# Recognition of a Bacterial Transcriptional Regulator by a Small Helical Protein

The target is a putative transcriptional regulator from the bacterium *Eubacterium cellulosolvens*; the chain shown may be one domain of it. Proteins of this kind control when genes are read.

Target sequence: MSFIDYLDRRPIYEQIVDYYRQLILTGALESGEALPSVRKMAADLSINPNTIQKAYLILEKTGYIYAVRGRGNFVADISKIAEDQKETYRKQLEEAASLAADMGVSKEECMQILDRVYSEKTNQRGVGK

The binder is a helical miniprotein of 72 residues.

Starting binder sequence: MSEKVKKLIKEFMDALPKSASKSERKIVRKMYENGFKGTSEYLVSPKLSKATRQFVINNAKEFRKRLREAEQ

The predicted pose of the binder on its target:
């Protein structure tokens, strides 16, 4: 099953960018790992090559991949980007909690939500702690 | 391949979602046997179900860490 959702509001190229960003930020793809060629990606997903090229260009411009002429596209070292993204998520969580508190959501309920979310992530892994 | 690495791969393979098909298990085993290198083409492949793909994504970093430890 493809990771592309044709019912999503996002254009296909944004879905590709978001997917690769998450693969890179979570460490599923290591620094220096090659991405599929535009042609192979387009064929595998049955998507216009120009859409793949646009997604790869955005990933390059935002520092997630780098191109090597004649060799292809490769995952960049994103250690600073990853730390900045974690900080963004920390701020978003704080803002959501503040709004929830303003609306009367208890601390206990927020903690139960976090427990559920983290339990779901652990169950999806199924290996290690 | 060392016995430590074989045991590690078995551990991760046994933890796959029970819904994972025989063909999916073959793909995932190849990914682990290759030291989880060059995985991008498999992670975008429509041949993996959403559940199997998410499991592999969620566990990739841990597998690499433990593989390095097993190879010491």
């Amino acid at each position: 099953m493809s990771f592309i959702d044709y019912l999503d509001r996002r254009p296909i190229y944004e879905q590709i960018v978001d997917y690769y960003r998450q693969l890179i930020l979570t460490g599923a793809l290591e620094s220096g790992e090659a991405l599929p060629s535009v042609r192979k990606m387009a064929a595998d997903l049955s998507i216009n090559p120009n859409t793949i090229q646009k997604a790869y260009l955005i990933l390059e411009k935002t520092g997630y991949i780098y191109a090597v002429r004649g060799r292809g596209n490769f995952v960049a070292d994103i250690s600073k980007i990853a730390e900045d993204q974690k900080e963004t998520y920390r701020k978003q969580l704080e803002e959501a909690a503040s709004l929830a508190a303003d609306m009367g959501v208890s601390k206990e309920e927020c903690m139960q939500i976090l427990d559920r979310v983290y339990s779901e992530k652990t169950n999806q892994r199924g290996v290690g702690k | 391949m060392s016995e430590k690495v074989k045991k590690l791969i078995k551990e991760f393979m046994d933890a796959l979602p029970k819904s994972a098909s025989k063909s999916e298990r073959k793909i995932v085993r190849k990914m682990y046997e290759n030291g989880f290198k060059g995985t991008s083409e498999y992670l975008v492949s429509p041949k993996l179900s959403k559940a199997t793909r998410q499991f592999v994504i969620n566990n990739a970093k841990e597998f690499r860490k433990r593989l390095r430890e097993a190879e010491q």

The site on the target combines three kinds of surface. Y19, Y20, L23 and M41 offer greasy and aromatic side chains on helices. E30 and E33 carry negative charge close to the loop G27–L29, while A34, L35 and P36 form a nonpolar stretch beside the positive K40. The chain's two ends, M1–F3 and Q124–V127, complete the site.

The binder meets this surface mainly with its third and fourth helices and the loop between them. V44 reaches the target's aromatic residues, L43 sits against L23, and R64 pairs with E30 and E33. From the first helix, F12 touches V127.

All structures and changes in binding described here are computed by a structure prediction model; none has been measured in a laboratory. In each trial, replacements are made in the best design so far, called the parent.

## Trial 1: F36M/G38N

Both replacements fall in the loop before the binder's third helix. In the starting design F36 grazes the target's A28, and G38 grazes E33.

The pair brings a predicted gain and becomes the new parent. M36 now lies near E33 instead of A28, and N38 reaches both E33 and A34. Elsewhere, the binder's P46 gains contact with S2. A polar side chain at 38 probably suits the edge of the charged E33, though these contacts are slight and the trial cannot separate the two replacements.

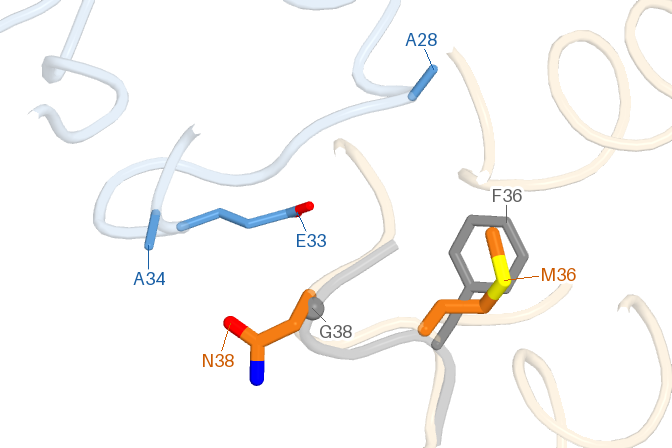
Close-up of F36M/G38N, with the old side chains gray, the new ones orange and the target's A28, E33 and A34 blue. Each close-up shows one of several predicted models, with close polar atoms joined by dashes; the text counts only contacts that most of the models share.

## Trial 2: V44S/R53K

V44, on the third helix, touches the target's F3, Y19, Y20 and M41. R53, on the fourth, uses its side chain to hydrogen-bond to Y19 and the backbone of M1 and S2, and also lies against F3.

The variant ranks level with the parent, which stays in place. S44 keeps M41 and gains a hydrogen bond to D44, but loses the aromatic neighbors. K53 keeps only the bond to the backbone of M1. The new polar bond at 44 may offset some of the lost nonpolar contact.

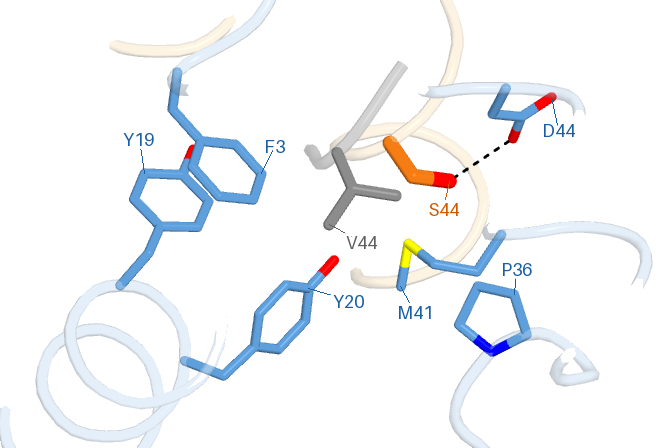
Close-up of V44S, with the target's F3, Y19, Y20, P36, M41 and D44.

## Trial 3: L43Q/S49A

L43 sits against the target's L23, while its backbone hydrogen-bonds to Y19. S49, in the loop after the third helix, just reaches M1.

This variant is predicted to bind more weakly, so the parent is kept. Q43 retains the backbone bond and adds side-chain bonds to Y20 and the backbone of A34, yet it gives up L23. A49 touches nothing steadily, and the neighboring T39 and S40 lose hydrogen bonds to E33 and Y20. A likely reason is that polar glutamine is a poor substitute for leucine beside a greasy residue.

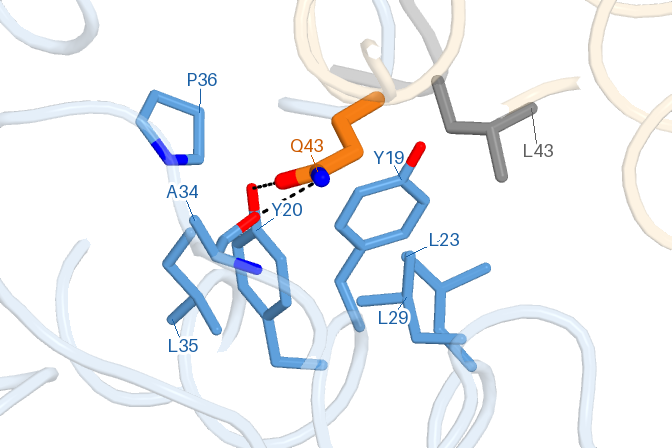
Close-up of L43Q, with the target's Y19, Y20, L23, L29, A34, L35 and P36.

## Trial 4: V44G/R64M

V44 again supplies nonpolar contact with F3, Y19, Y20 and M41. R64, on the fourth helix, forms salt bridges with E30 and E33 and hydrogen-bonds through its side chain to the backbone of G27 and A28.

The result is a large predicted loss, and the parent stands. The model no longer places the binder reliably, so no new contacts can be read. Glycine has no side chain to fill the space at 44, and methionine has no charge to pair with the glutamates; either change, or both, could be responsible.

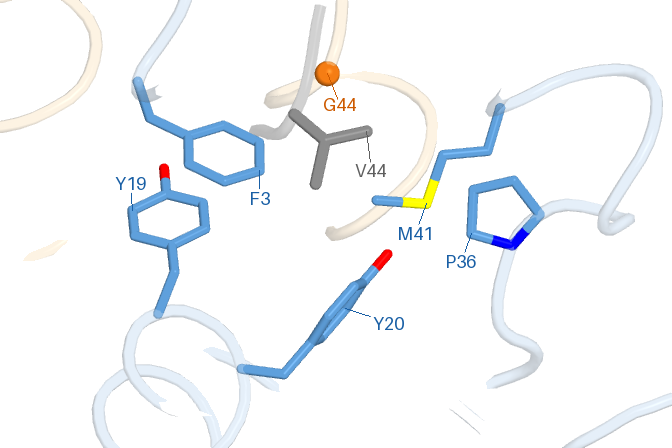
Close-up of V44G laid onto the earlier design's pose, with the target's F3, Y19, Y20, P36 and M41.

## Trial 5: F12V/R64N

F12, on the first helix, lies against V127 near the target's end. R64 holds its charged and polar contacts with E30, E33, G27 and A28.

The pair is predicted to destabilize the complex, and the parent remains. V12 still touches V127, but N64 keeps only its contact with E30, without a salt bridge. The binder's F55 also leaves V127, while T39 gains L29. The loss of positive charge opposite two glutamates is the likelier cause, although the trial does not isolate it.

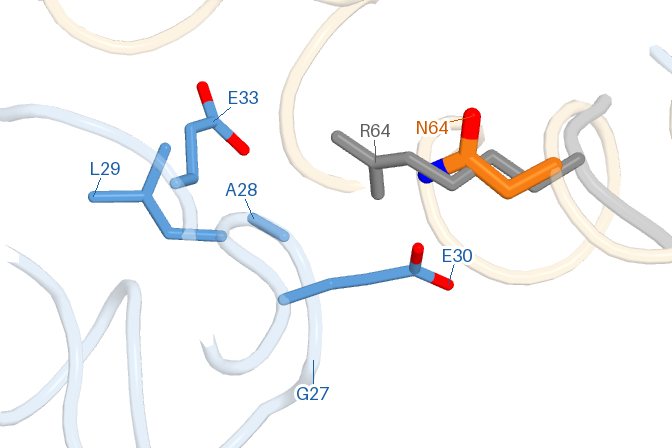
Close-up of R64N, with the target's G27, A28, L29, E30 and E33.

## Trial 6: P46K/I57M

P46, in the loop between the third and fourth helices, touches M1 and S2 and shares a backbone-to-backbone hydrogen bond with M1. I57, on the fourth helix, lies against Y19, L23 and A28.

The variant ranks worse than the parent and is not carried forward. K46 keeps the backbone bond but exchanges M1's side of the contact for L45, and nearby L48 loses its own backbone bond to M1. M57 keeps all its neighbors and adds Q22. The weak point may therefore be the loop, where a long, charged lysine replaces a compact proline.

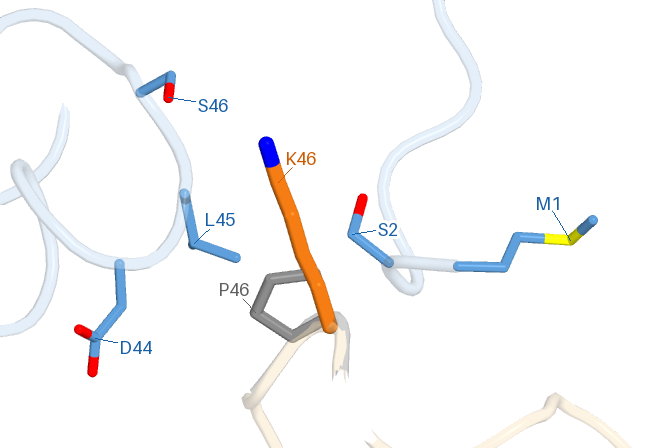
Close-up of P46K, with the target's M1, S2, D44, L45 and S46.

## Trial 7: N38L/K50Y

N38, carried forward from the first trial, lies lightly against E33 and A34. K50, at the start of the fourth helix, grazes M1 and S2.

Binding is predicted to weaken, and the parent is retained. L38 only brushes E33, and Y50 has no steady contact. T39 loses its side-chain bond to E33, V44 loses Y19 and P46 loses S2, while T39 gains L29. Leucine cannot form polar interactions with a glutamate, which may explain part of the loss.

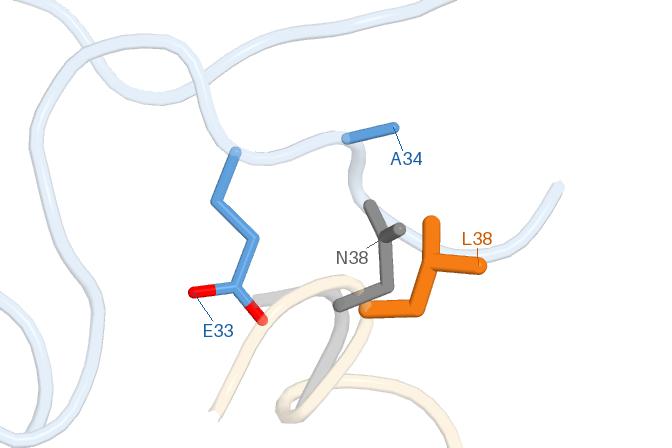
Close-up of N38L, with the target's E33 and A34.

## Trial 8: S40F/L43E

S40 touches L29, hydrogen-bonds to Y20, and makes a backbone bond to E33. L43 has its nonpolar contact with L23 and its backbone bond to Y19.

Here the predicted loss is large, and the parent is unchanged. The model gives no dependable placement for either new residue. F40 is far bulkier than serine, and E43 would bring a negative charge to a greasy spot; the trial cannot say which matters more.

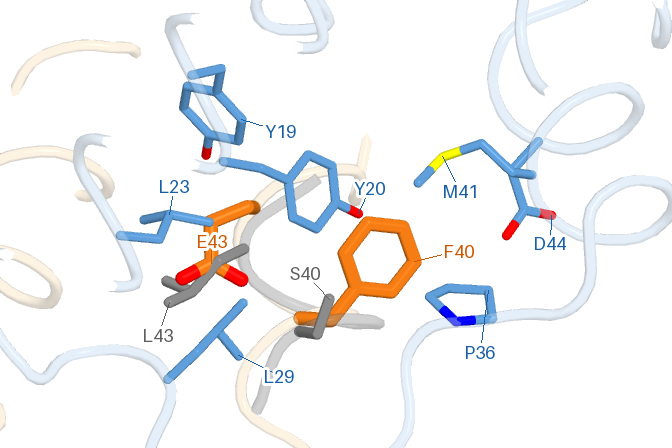
Close-up of S40F/L43E, with the target's Y19, Y20, L23, L29, P36, M41 and D44.

## Trial 9: V44A/R66G

V44 contacts F3, Y19, Y20 and M41. R66, late in the fourth helix, comes close to V127 and G128.

The variant is predicted to bind more weakly, leaving the parent in place. A44 reaches only M41, and G66 reaches nothing steadily. R53 also loses F3, and F55 loses V127. Alanine is probably too small to span the aromatic patch and, unlike the serine tried here earlier, cannot add a side-chain hydrogen bond.

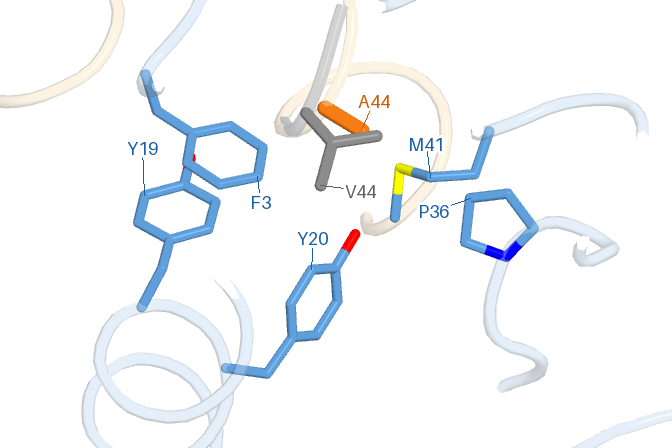
Close-up of V44A, with the target's F3, Y19, Y20, P36 and M41.

## Trial 10: L43E/R53Q

L43 faces L23, with its backbone bonded to Y19. R53 bonds to Y19 and the backbone of M1 and S2, and lies against F3.

The complex is predicted to be strongly destabilized, and the parent survives. Once more the model finds no reliable arrangement. L43E has now appeared with two different partners, each time with a large loss, so a charge in place of leucine is the leading suspect. The part played by R53Q remains unknown.

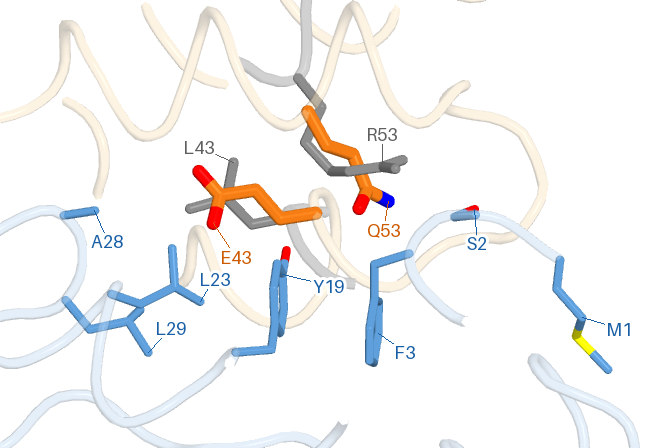
Close-up of L43E/R53Q, with the target's M1, S2, F3, Y19, L23, A28 and L29.

## Trial 11: R64K/R66F

R64 bridges to E30 and E33 and bonds to the backbone of G27 and A28. R66 lies at the margin, near V127 and G128.

The pair ranks worse, so the parent is kept. K64 preserves the salt bridge with E33 and the bond to A28's backbone, but loses the bridge to E30 and the bond to G27. F66 has no steady contact. Bonds from T39 and S40 to E33 also disappear, while E41 gains P36. Lysine has the right charge but fewer hydrogen-bonding groups than arginine, a plausible reason for the loss.

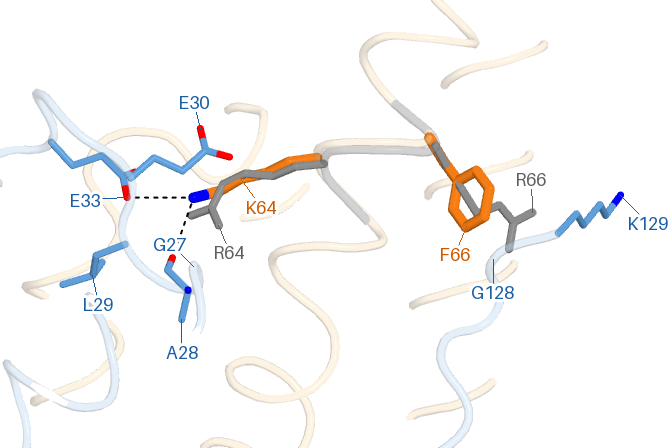
Close-up of R64K/R66F, with the target's G27, A28, L29, E30, E33, G128 and K129.

## Trial 12: E41R/R68L

E41, on the third helix, forms a salt bridge with the target's K40. R68, near the binder's end, grazes E30.

Predicted binding is essentially unchanged, and the parent stays. R41 only brushes P36, and L68 touches nothing steadily. R64 loses its bridge to E33, while N58 gains contact with Q124 and R125. The bridge from E41 to K40 seems to contribute little, since its loss carries no clear cost here.

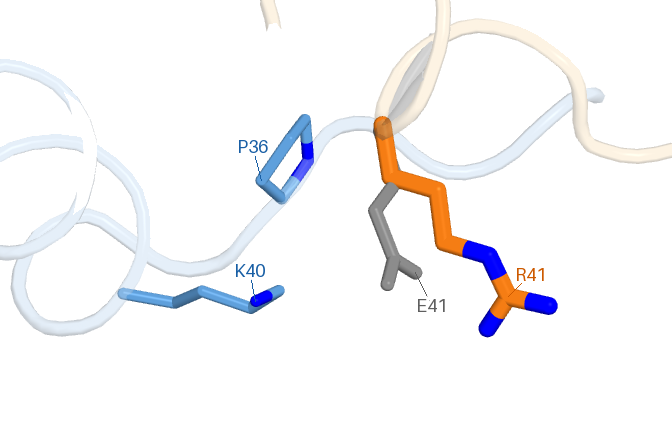
Close-up of E41R, with the target's P36 and K40.

## Trial 13: F12Q/M31L

F12 touches V127. M31, on the second helix, has no steady contact with the target.

The variant is predicted to bind more tightly and becomes the new parent, carrying Q12 and L31 forward. Neither new residue touches the target steadily. E11 also leaves V127, T39 exchanges its side-chain bond to E33 for contact with L29, and V44 loses Y19. The contacts do not explain the gain; they suggest only that F12's hold on V127 is dispensable.

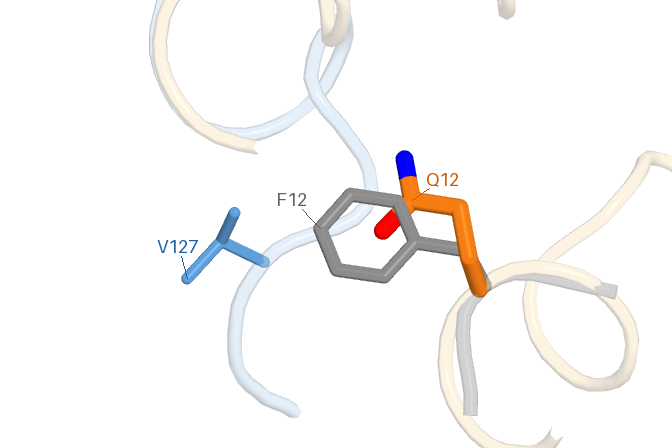
Close-up of F12Q, with the target's V127.

## Trial 14: E41F/A51S

E41 again pairs with K40. A51, on the fourth helix, has no steady contact with the target.

This pair ranks better and becomes the parent. F41 lies against A34, L35, P36 and K40, a much broader contact than glutamate made, while S51 remains without one. The large, nonpolar phenylalanine probably suits the A34–P36 stretch better than a charged side chain does.

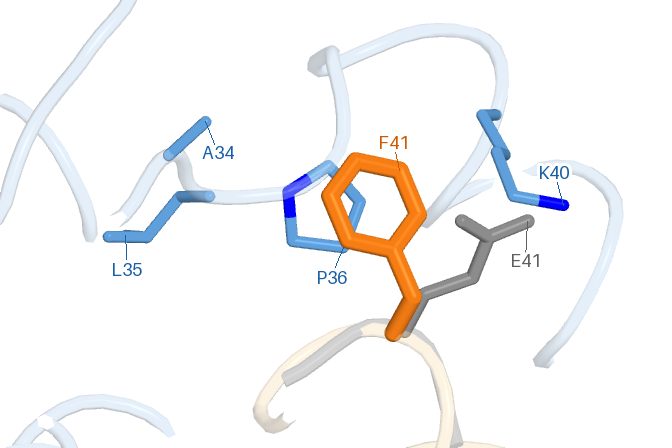
Close-up of E41F, with the target's A34, L35, P36 and K40.

## Trial 15: F41E/R53K

F41 covers A34, L35, P36 and K40. R53 lies against F3 and bonds to the backbone of M1.

A predicted loss follows, and the parent holds. E41 regains its salt bridge with K40 but abandons the nonpolar stretch, and K53 merely grazes Y19. I57 exchanges Y19 for A28, and N58 gains contacts with Q124. Losing the phenylalanine's nonpolar contact is a likely contributor, though R53K may share the cost.

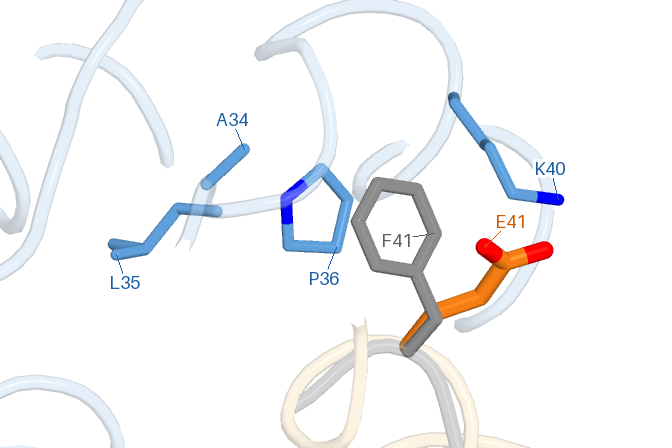
Close-up of F41E, with the target's A34, L35, P36 and K40.

## Trial 16: V56L/E71K

V56, on the fourth helix, and E71, near the end of the chain, both lack steady contact with the target.

The variant ranks about even with the parent, which is retained. L56 and K71 make no steady contact either, in keeping with the flat result.

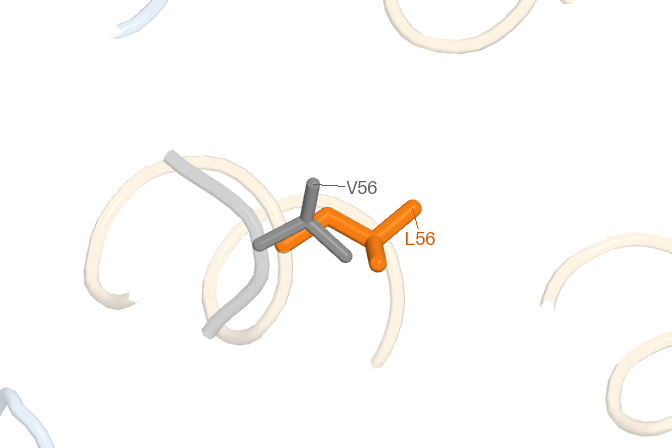
Close-up of V56L, with no target residue close enough to be drawn.

## Trial 17: S40P/V44H

S40 touches L29, makes a backbone bond to E33, and uses its side chain to bond to the backbone of A34. V44 lies against F3, Y20 and M41.

The predicted loss is large, and the parent is left unchanged. H44 keeps its neighbors and even adds a bond to Y20. P40 touches L29 and P36 but has lost S40's hydrogen bonds; T39 loses its backbone bond to E33, and F41 leaves A34 and L35. Proline's rigid ring and lack of a hydroxyl group may explain the disruption around 40, but histidine's share is not isolated.

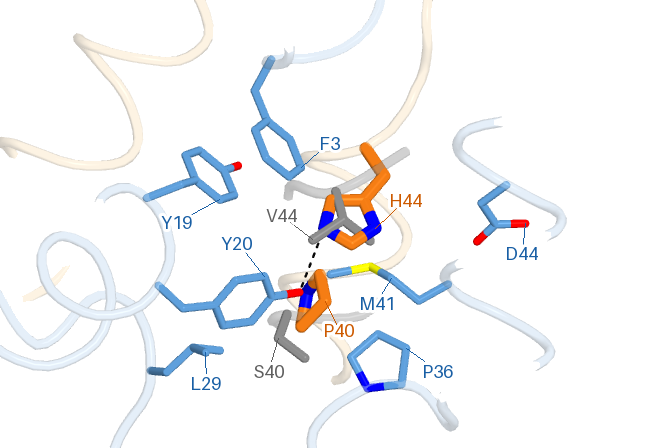
Close-up of S40P/V44H, with the target's F3, Y19, Y20, L29, P36, M41 and D44.

## The final design

The best design is the parent that emerged from trial 14. It carries F12Q, M31L, F36M, G38N, E41F and A51S, and it ranks far better than the starting design by prediction. The model places its interface with confidence.

Final binder sequence: MSEKVKKLIKEQMDALPKSASKSERKIVRKLYENGMKNTSFYLVSPKLSKSTRQFVINNAKEFRKRLREAEQ

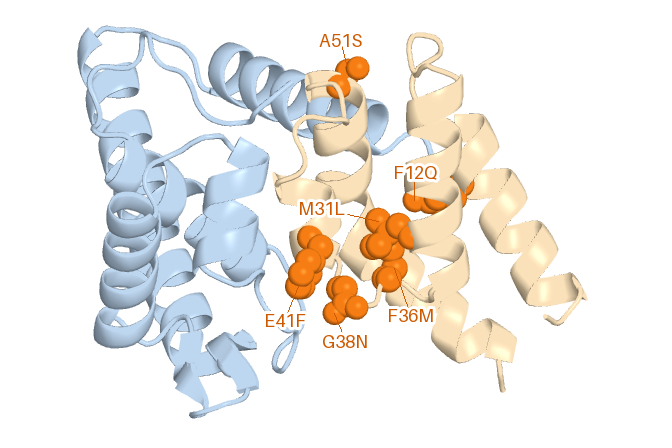
The whole final complex, with the target pale blue, the binder pale orange and the side chains that differ from the start shown as orange spheres.

## What this target wants from a binder

The predictions favor a nonpolar core on the third helix. Position 43 calls for leucine against L23: glutamine ranks worse, and glutamate fares very badly with both partners tried. Position 44 favors valine. Serine holds level, alanine ranks worse, and the pairs containing glycine or histidine lose heavily, though every one of these came with a second replacement.

Position 41 favors a large aromatic side chain over A34, L35 and P36. Phenylalanine ranks better when it arrives and worse when it leaves, each time with a partner, whereas glutamate's salt bridge with K40 seems to add little. Position 40 appears to need something small and able to hydrogen-bond; the pairs with phenylalanine or proline there are among the poorest.

On the fourth helix, position 64 favors arginine, facing E30 and E33. Lysine, asparagine and methionine all appear in weaker variants, even though lysine keeps the charge. Position 53 is less settled: lysine is level in one pair and worse in another. I57, N59 and A60 also contribute contacts, but their importance is less thoroughly tested or untested.

In the connecting loop, P46 and L48 hold M1 through backbone bonds, and lysine at 46 is a doubtful choice. Asparagine at 38 looks preferable to leucine. Position 12 need not be aromatic, since the best design has glutamine there.

In short, the predictions favor greasy side chains against the target's greasy patches and arginine opposite its glutamates. They advise against charge at 43, lost bulk at 44 and lost positive charge at 64. Whether these preferences hold for the real proteins remains to be tested.